Biochemist: The target is a DUF960 domain-containing protein from Mycoplasmatota.

Target sequence: MMKHKCTFSRSTRYLTRGISETVPLEIQIFMWSEIDKVVVAEQVDYLQVFEFKVKENHIEIEHRQEDPAYKKVHKVKKLNDYISLDQIKVFVIDDIDHSTMLLSSEY

Starting nanobody sequence: EVQLVESGGGLVQAGGSLRLFCAASGFTFSSYLMAWLRQAPGKRREWVALILTDGTRLYADSVKDRFTISRDNAKNTVSLQMNSLKPEDTAIYFCARGDWGDFDLWGQGTQVTVSS

A model of the two together, with the target as the first chain:
Amino acid sequence: MMKHKCTFSRSTRYLTRGISETVPLEIQIFMWSEIDKVVVAEQVDYLQVFEFKVKENHIEIEHRQEDPAYKKVHKVKKLNDYISLDQIKVFVIDDIDHSTMLLSSEY
Amino acid sequence: EVQLVESGGGLVQAGGSLRLFCAASGFTFSSYLMAWLRQAPGKRREWVALILTDGTRLYADSVKDRFTISRDNAKNTVSLQMNSLKPEDTAIYFCARGDWGDFDLWGQGTQVTVSS
Repeated sequence: MMKHKCTFSRSTRYLTRGISETVPLEIQIFMWSEIDKVVVAEQVDYLQVFEFKVKENHIEIEHRQEDPAYKKVHKVKKLNDYISLDQIKVFVIDDIDHSTMLLSSEY
Repeated sequence: EVQLVESGGGLVQAGGSLRLFCAASGFTFSSYLMAWLRQAPGKRREWVALILTDGTRLYADSVKDRFTISRDNAKNTVSLQMNSLKPEDTAIYFCARGDWGDFDLWGQGTQVTVSS
């Protein structure tokens, strides 16, 4: 017996004001594209987590989900606009007919 | 010339609907992401809806279940269907063209006023 099927449909994706004010658009698109890869692999959890750590020469973006367990760390060239991302955690939650990207502080 | 021209704004009662249109000219429309933004009096311009070149659509949570963005690459148009309108949707709505992180071309805007 299956729980609901997670699709993260490309036509019903929402983001909060916190995301639009904090996360550069190219980083938002990147996060959605990484979710698309997990969806194509058909091994997707309803909760996707992205965590940002700003380092001296790059930014680390950790993408993870709990079930099935998955974690991948991306290293991205640091730009001045990205400094505000340090230690931010982003959730993307699939709720059957839509999905929402939000800051963990907005949950 | 390279331009975006918005139309379809107006006065509507709360609960009503409007469809905004944006006509693009002078560039390869299908190569750009397109967006609708809005600015209410005394407020900062805020992002409302975006449609990528592959048809992926992103929406501000504030317009969930009410607004739909669409594009027609054959006609070089982008539209915003706005349903269940609320007074807080009152704003000047702008069509914008973008690439990775920047909007580099804007229309002059079209006024939407939602009366209670």

Structural biologist: The structures and effects we discuss are a model's predictions, plausible but untested by experiment.

Biochemist: Numbering sequentially along each chain, what do the nanobody edits Leu58Lys and Tyr59Gly do?

Structural biologist: They are predicted to impair binding severely. In the parent's CDR2, Leu58 rests against the target's Arg13 and Trp32, while Tyr59 lies against target Tyr14 and forms backbone hydrogen bonds with Arg13 and Leu15. The variant cannot be placed reliably. Lysine probably brings charge into a greasy contact, and glycine may loosen the paired backbone.

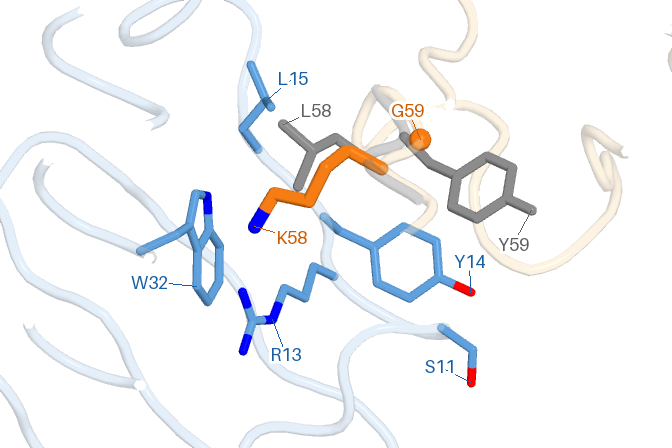
Leu58Lys and Tyr59Gly overlaid on the parent's pose, with old side chains gray, new ones orange, and target residues including Arg13, Tyr14 and Trp32 blue. Each close-up shows one of several predicted models, with close polar atoms joined by dashes; the discussion ignores those that don't recur across predictions.

Biochemist: What about Thr56Asn with Tyr59Leu?

Structural biologist: This variant scores far below the parent. Binder Thr56 normally sits against the target's Arg10 and Arg13, but no dependable complex emerges here. Asparagine lacks threonine's methyl group and leucine lacks a flat ring to lay against target Tyr14, so either could be responsible.

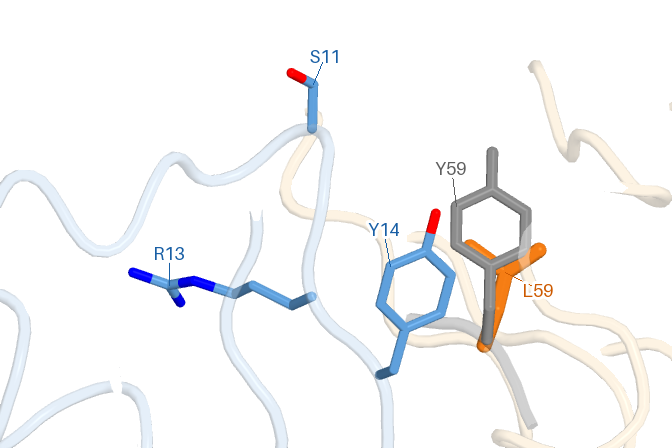
Tyr59Leu beside target Ser11, Arg13 and Tyr14.

Biochemist: And Leu58Phe with Tyr59Met?

Structural biologist: It is a much poorer predicted binder, and its placement is uncertain. Both new side chains are hydrophobic, which suggests that the surface around target Tyr14 and Trp32 needs a particular shape as well as greasiness.

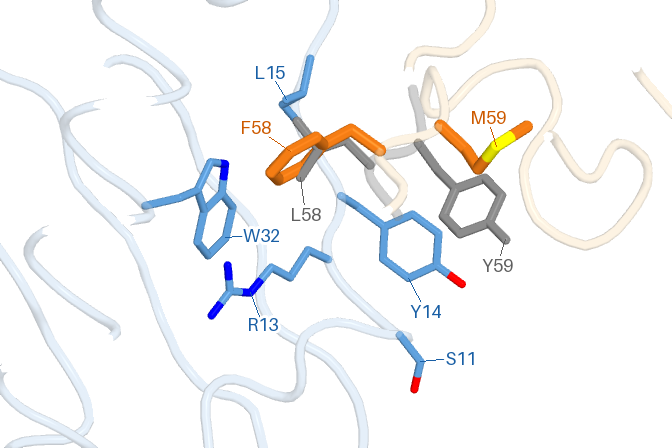
Leu58Phe and Tyr59Met near target Arg13, Tyr14, Leu15 and Trp32.

Biochemist: How does Tyr59Phe with Gly101Ser fare?

Structural biologist: That is a predicted loss. Phe59 keeps the backbone bonds and the contact with target Tyr14. In CDR3, Gly101 grazes the target's Leu25 and Glu26, whereas serine grazes only Glu26. These small differences do not explain the result.

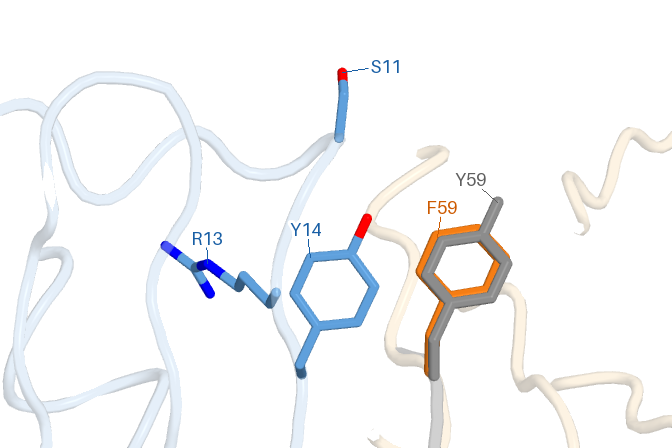
Tyr59Phe beside target Ser11, Arg13 and Tyr14.

Biochemist: What happens with Tyr59Val and Phe103Trp?

Structural biologist: The predicted loss is large. The parent's Phe103, in CDR3, leans on target Leu25, but the variant finds no convincing position. Tryptophan may be too bulky there, or valine too short to cover target Tyr14.

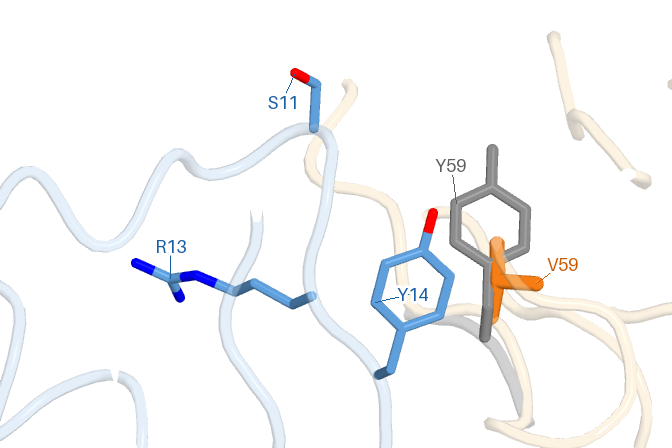
Tyr59Val superimposed on the parent's pose, with target Ser11, Arg13 and Tyr14.

Biochemist: And Arg57Thr with Leu58Phe?

Structural biologist: The pair scores far below the parent, with no trustworthy arrangement. Binder Arg57 ordinarily touches target Ser11 and makes a backbone hydrogen bond with Arg10. Branched threonine could disturb that stretch, or phenylalanine could crowd target Trp32.

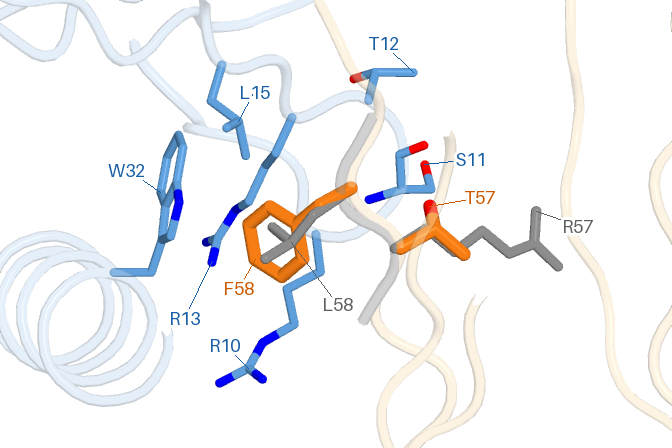
Arg57Thr and Leu58Phe laid onto the parent's pose near target Arg10, Ser11, Arg13 and Trp32.

Biochemist: What do Leu50His and Thr56Gln do?

Structural biologist: They are predicted to impair binding greatly, leaving the complex unresolved. The parent's Leu50, in CDR2, makes a hydrophobic contact with Leu25 on a target helix, which polar histidine probably suits poorly. Glutamine beside target Arg10 and Arg13 may also contribute.

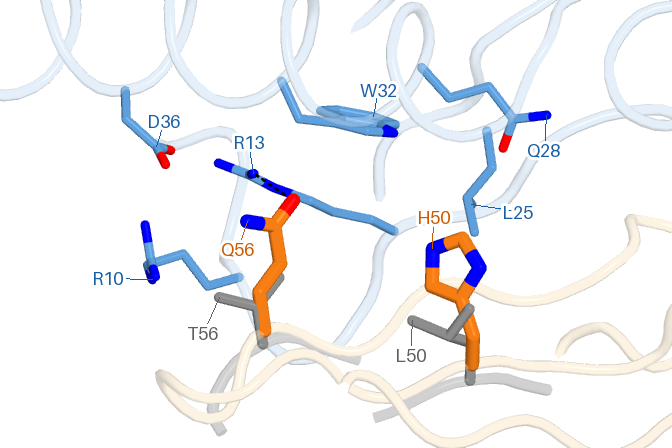
Leu50His and Thr56Gln with target Arg10, Arg13, Leu25 and Trp32.

Biochemist: How about Arg57Lys with Trp100Tyr?

Structural biologist: This is a better predicted binder, and it becomes the parent. Lys57 preserves the backbone bond to target Arg10 and the contact with Ser11, as another long, positive residue might. In CDR3, Trp100 rests on target Glu26, which the smaller tyrosine only brushes. The contacts do not reveal which edit helps.

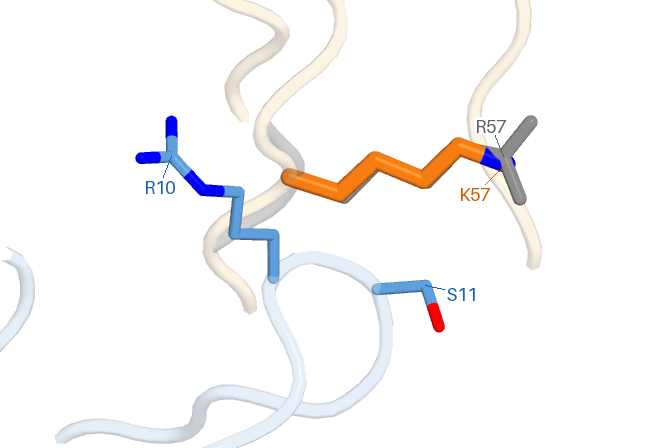
Arg57Lys beside target Arg10 and Ser11.

Biochemist: From that parent, what about Leu52Ile and Tyr100Pro?

Structural biologist: They bring a large predicted loss. CDR2's Leu52 nestles against target Ile29, which isoleucine scarcely reaches. Pro100 sits closer against target Glu26 than tyrosine does, binder Trp47 gains contact with target Ser20, and binder Asp65 gains a backbone hydrogen bond to target Tyr14. These additions apparently cannot offset looser hydrophobic packing or a loop constrained by proline.

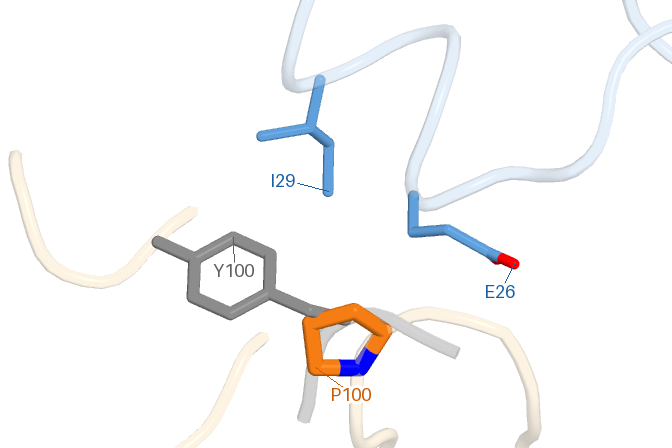
Tyr100Pro near target Glu26 and Ile29.

Biochemist: And Thr56Asp with Leu58Val?

Structural biologist: That variant scores far below the parent and has no reliable placement. In this parent, Thr56 hydrogen-bonds to target Arg10 besides touching it and Arg13. Aspartate would complement their charge, but it offers less nonpolar surface, and the shorter valine may fall short of target Trp32.

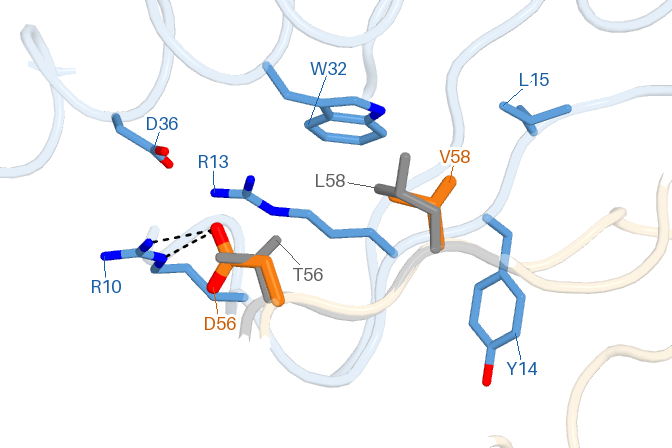
Thr56Asp and Leu58Val among target Arg10, Arg13, Trp32 and Asp36.

Biochemist: What comes of Asp54Gln and Thr56Tyr?

Structural biologist: A far poorer predicted binder, with no clear docking position. CDR2's Asp54 forms a salt bridge with target Arg10 that neutral glutamine cannot reproduce. A rigid tyrosine ring may also fit badly against target Arg10 and Arg13.

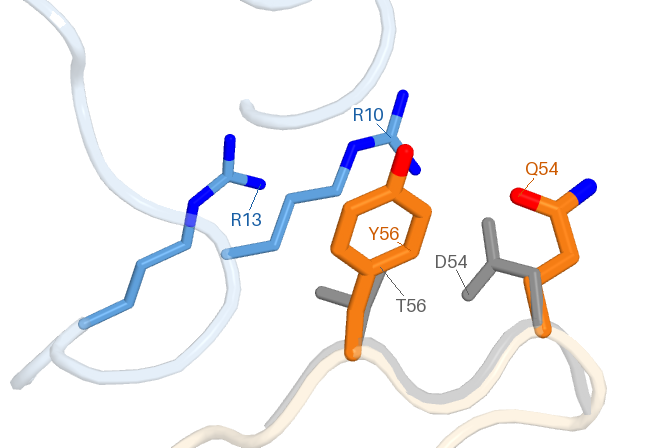
Asp54Gln and Thr56Tyr overlaid on the parent's pose beside target Arg10 and Arg13.

Biochemist: What about Thr56Met with Tyr59Phe?

Structural biologist: Together they are predicted to improve binding, and both carry forward. Met56 gives up the hydrogen bond to target Arg10, but still lies along Arg10 and Arg13 and now reaches Trp32. Phe59 keeps tyrosine's contacts. A flexible, nonpolar chain plausibly suits the arginine stems and the indole ring, although methionine's effect is not isolated.

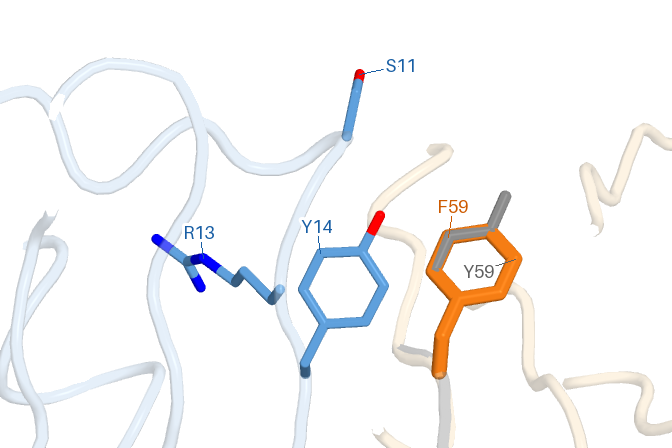
Tyr59Phe with target Ser11, Arg13 and Tyr14.

Biochemist: How do Thr53Asp and Met56Thr compare with that parent?

Structural biologist: They score far below it. CDR2 position 53 has no lasting target contact with either residue. Thr56 regains the hydrogen bond to target Arg10 but loses Arg13 and Trp32, while binder Leu58 and Asp61 stop packing against target Leu15. Packing at 56 may matter more than the hydrogen bond, though aspartate could play a part.

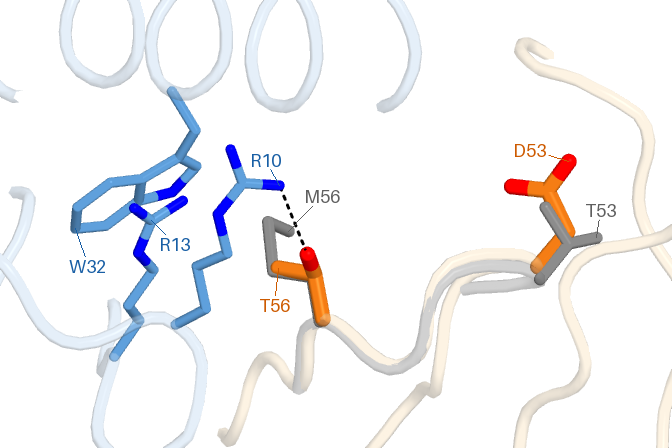
Thr53Asp and Met56Thr with target Arg10, Arg13 and Trp32.

Biochemist: And Thr53Asp with Phe59Tyr?

Structural biologist: That gives a predicted gain and becomes the parent. Asp53 still makes no consistent contact, and Tyr59 keeps the same backbone bonds and contact with target Tyr14, so the cause is unclear. Aspartate is evidently tolerated here, which points toward Met56Thr as the likelier problem in the previous variant.

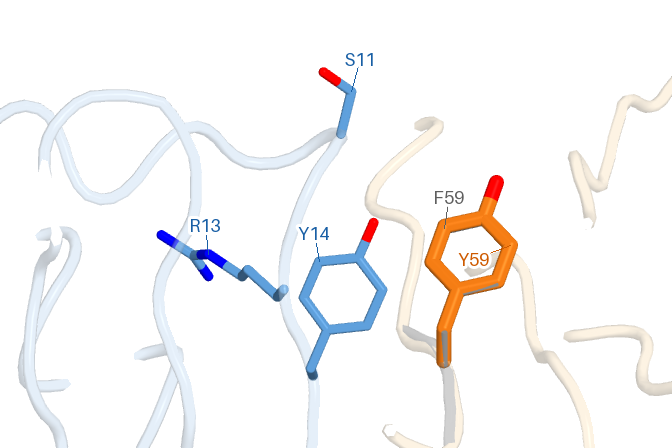
Phe59Tyr beside target Ser11, Arg13 and Tyr14.

Biochemist: What do Leu58Tyr and Tyr59Glu do?

Structural biologist: They are predicted to impair binding sharply, and the variant's orientation is uncertain. The parent's Leu58 fits among target Arg13, Leu15 and Trp32, where tyrosine may be too large. Glutamate also replaces the ring against target Tyr14 with a charge.

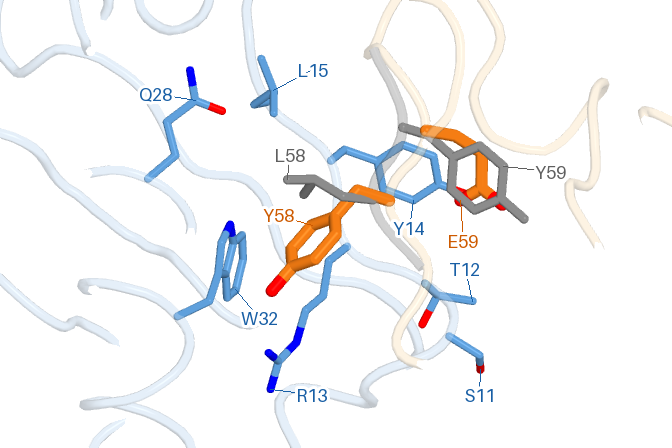
Leu58Tyr and Tyr59Glu set onto the parent's pose near target Arg13, Tyr14, Leu15 and Trp32.

Biochemist: And Leu58Gln with Tyr59Gln?

Structural biologist: This is a much poorer predicted binder, without a credible complex. Polar amides probably substitute badly for the leucine against target Leu15 and Trp32 and the ring against Tyr14.

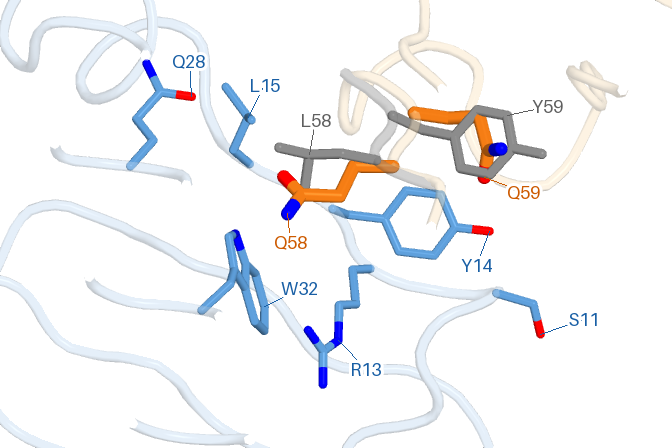
Leu58Gln and Tyr59Gln overlaid on the parent's pose with target Arg13, Tyr14, Leu15 and Trp32.

Biochemist: Which design is best overall?

Structural biologist: The one carrying Thr53Asp, Thr56Met, Arg57Lys and Trp100Tyr, with tyrosine restored at 59. It is a far better predicted binder than the start, and its interface is modelled with confidence. Here Tyr100 rests on target Ile29, and Met56 lies against target Arg10 and Arg13, without a steady contact to Trp32.

Final sequence: EVQLVESGGGLVQAGGSLRLFCAASGFTFSSYLMAWLRQAPGKRREWVALILDDGMKLYADSVKDRFTISRDNAKNTVSLQMNSLKPEDTAIYFCARGDYGDFDLWGQGTQVTVSS

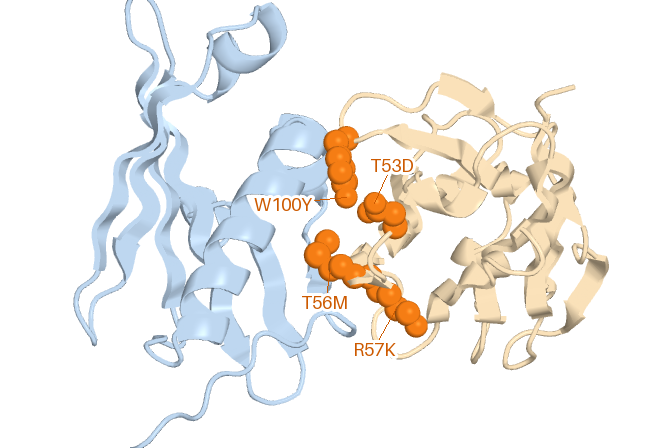
The whole final complex, with the target pale blue, the binder pale orange, and side chains that differ from the start as orange spheres.

Biochemist: So what does this target want from a binder?

Structural biologist: The predictions favor an interface built around CDR2, with binder Lys57, Tyr59 and framework Asp61 pairing their backbones with target Arg10, Arg13 and Leu15. Along that stretch they prefer flexible, nonpolar methionine at 56, a long positive residue at 57, leucine at 58 against target Leu15 and Trp32, and tyrosine or phenylalanine at 59 against target Tyr14.

Around this core, the favored design keeps hydrophobic binder Leu50 and Phe103 on target Leu25, binder Leu52 and Tyr100 on target Ile29, and binder Trp47 on target Leu15. The binder's acidic Asp54 and Glu46 form salt bridges with target Arg10 and Arg17 respectively, and its Lys64 hydrogen-bonds to target His98.

The predictions disfavor variants that remove the ring at 59, replace Leu58 even with another hydrophobic residue, alter Leu50 or Leu52, or neutralize Asp54. Because the edits come in pairs, these preferences are inferences, firmest at 58 and 59, where the pattern recurs.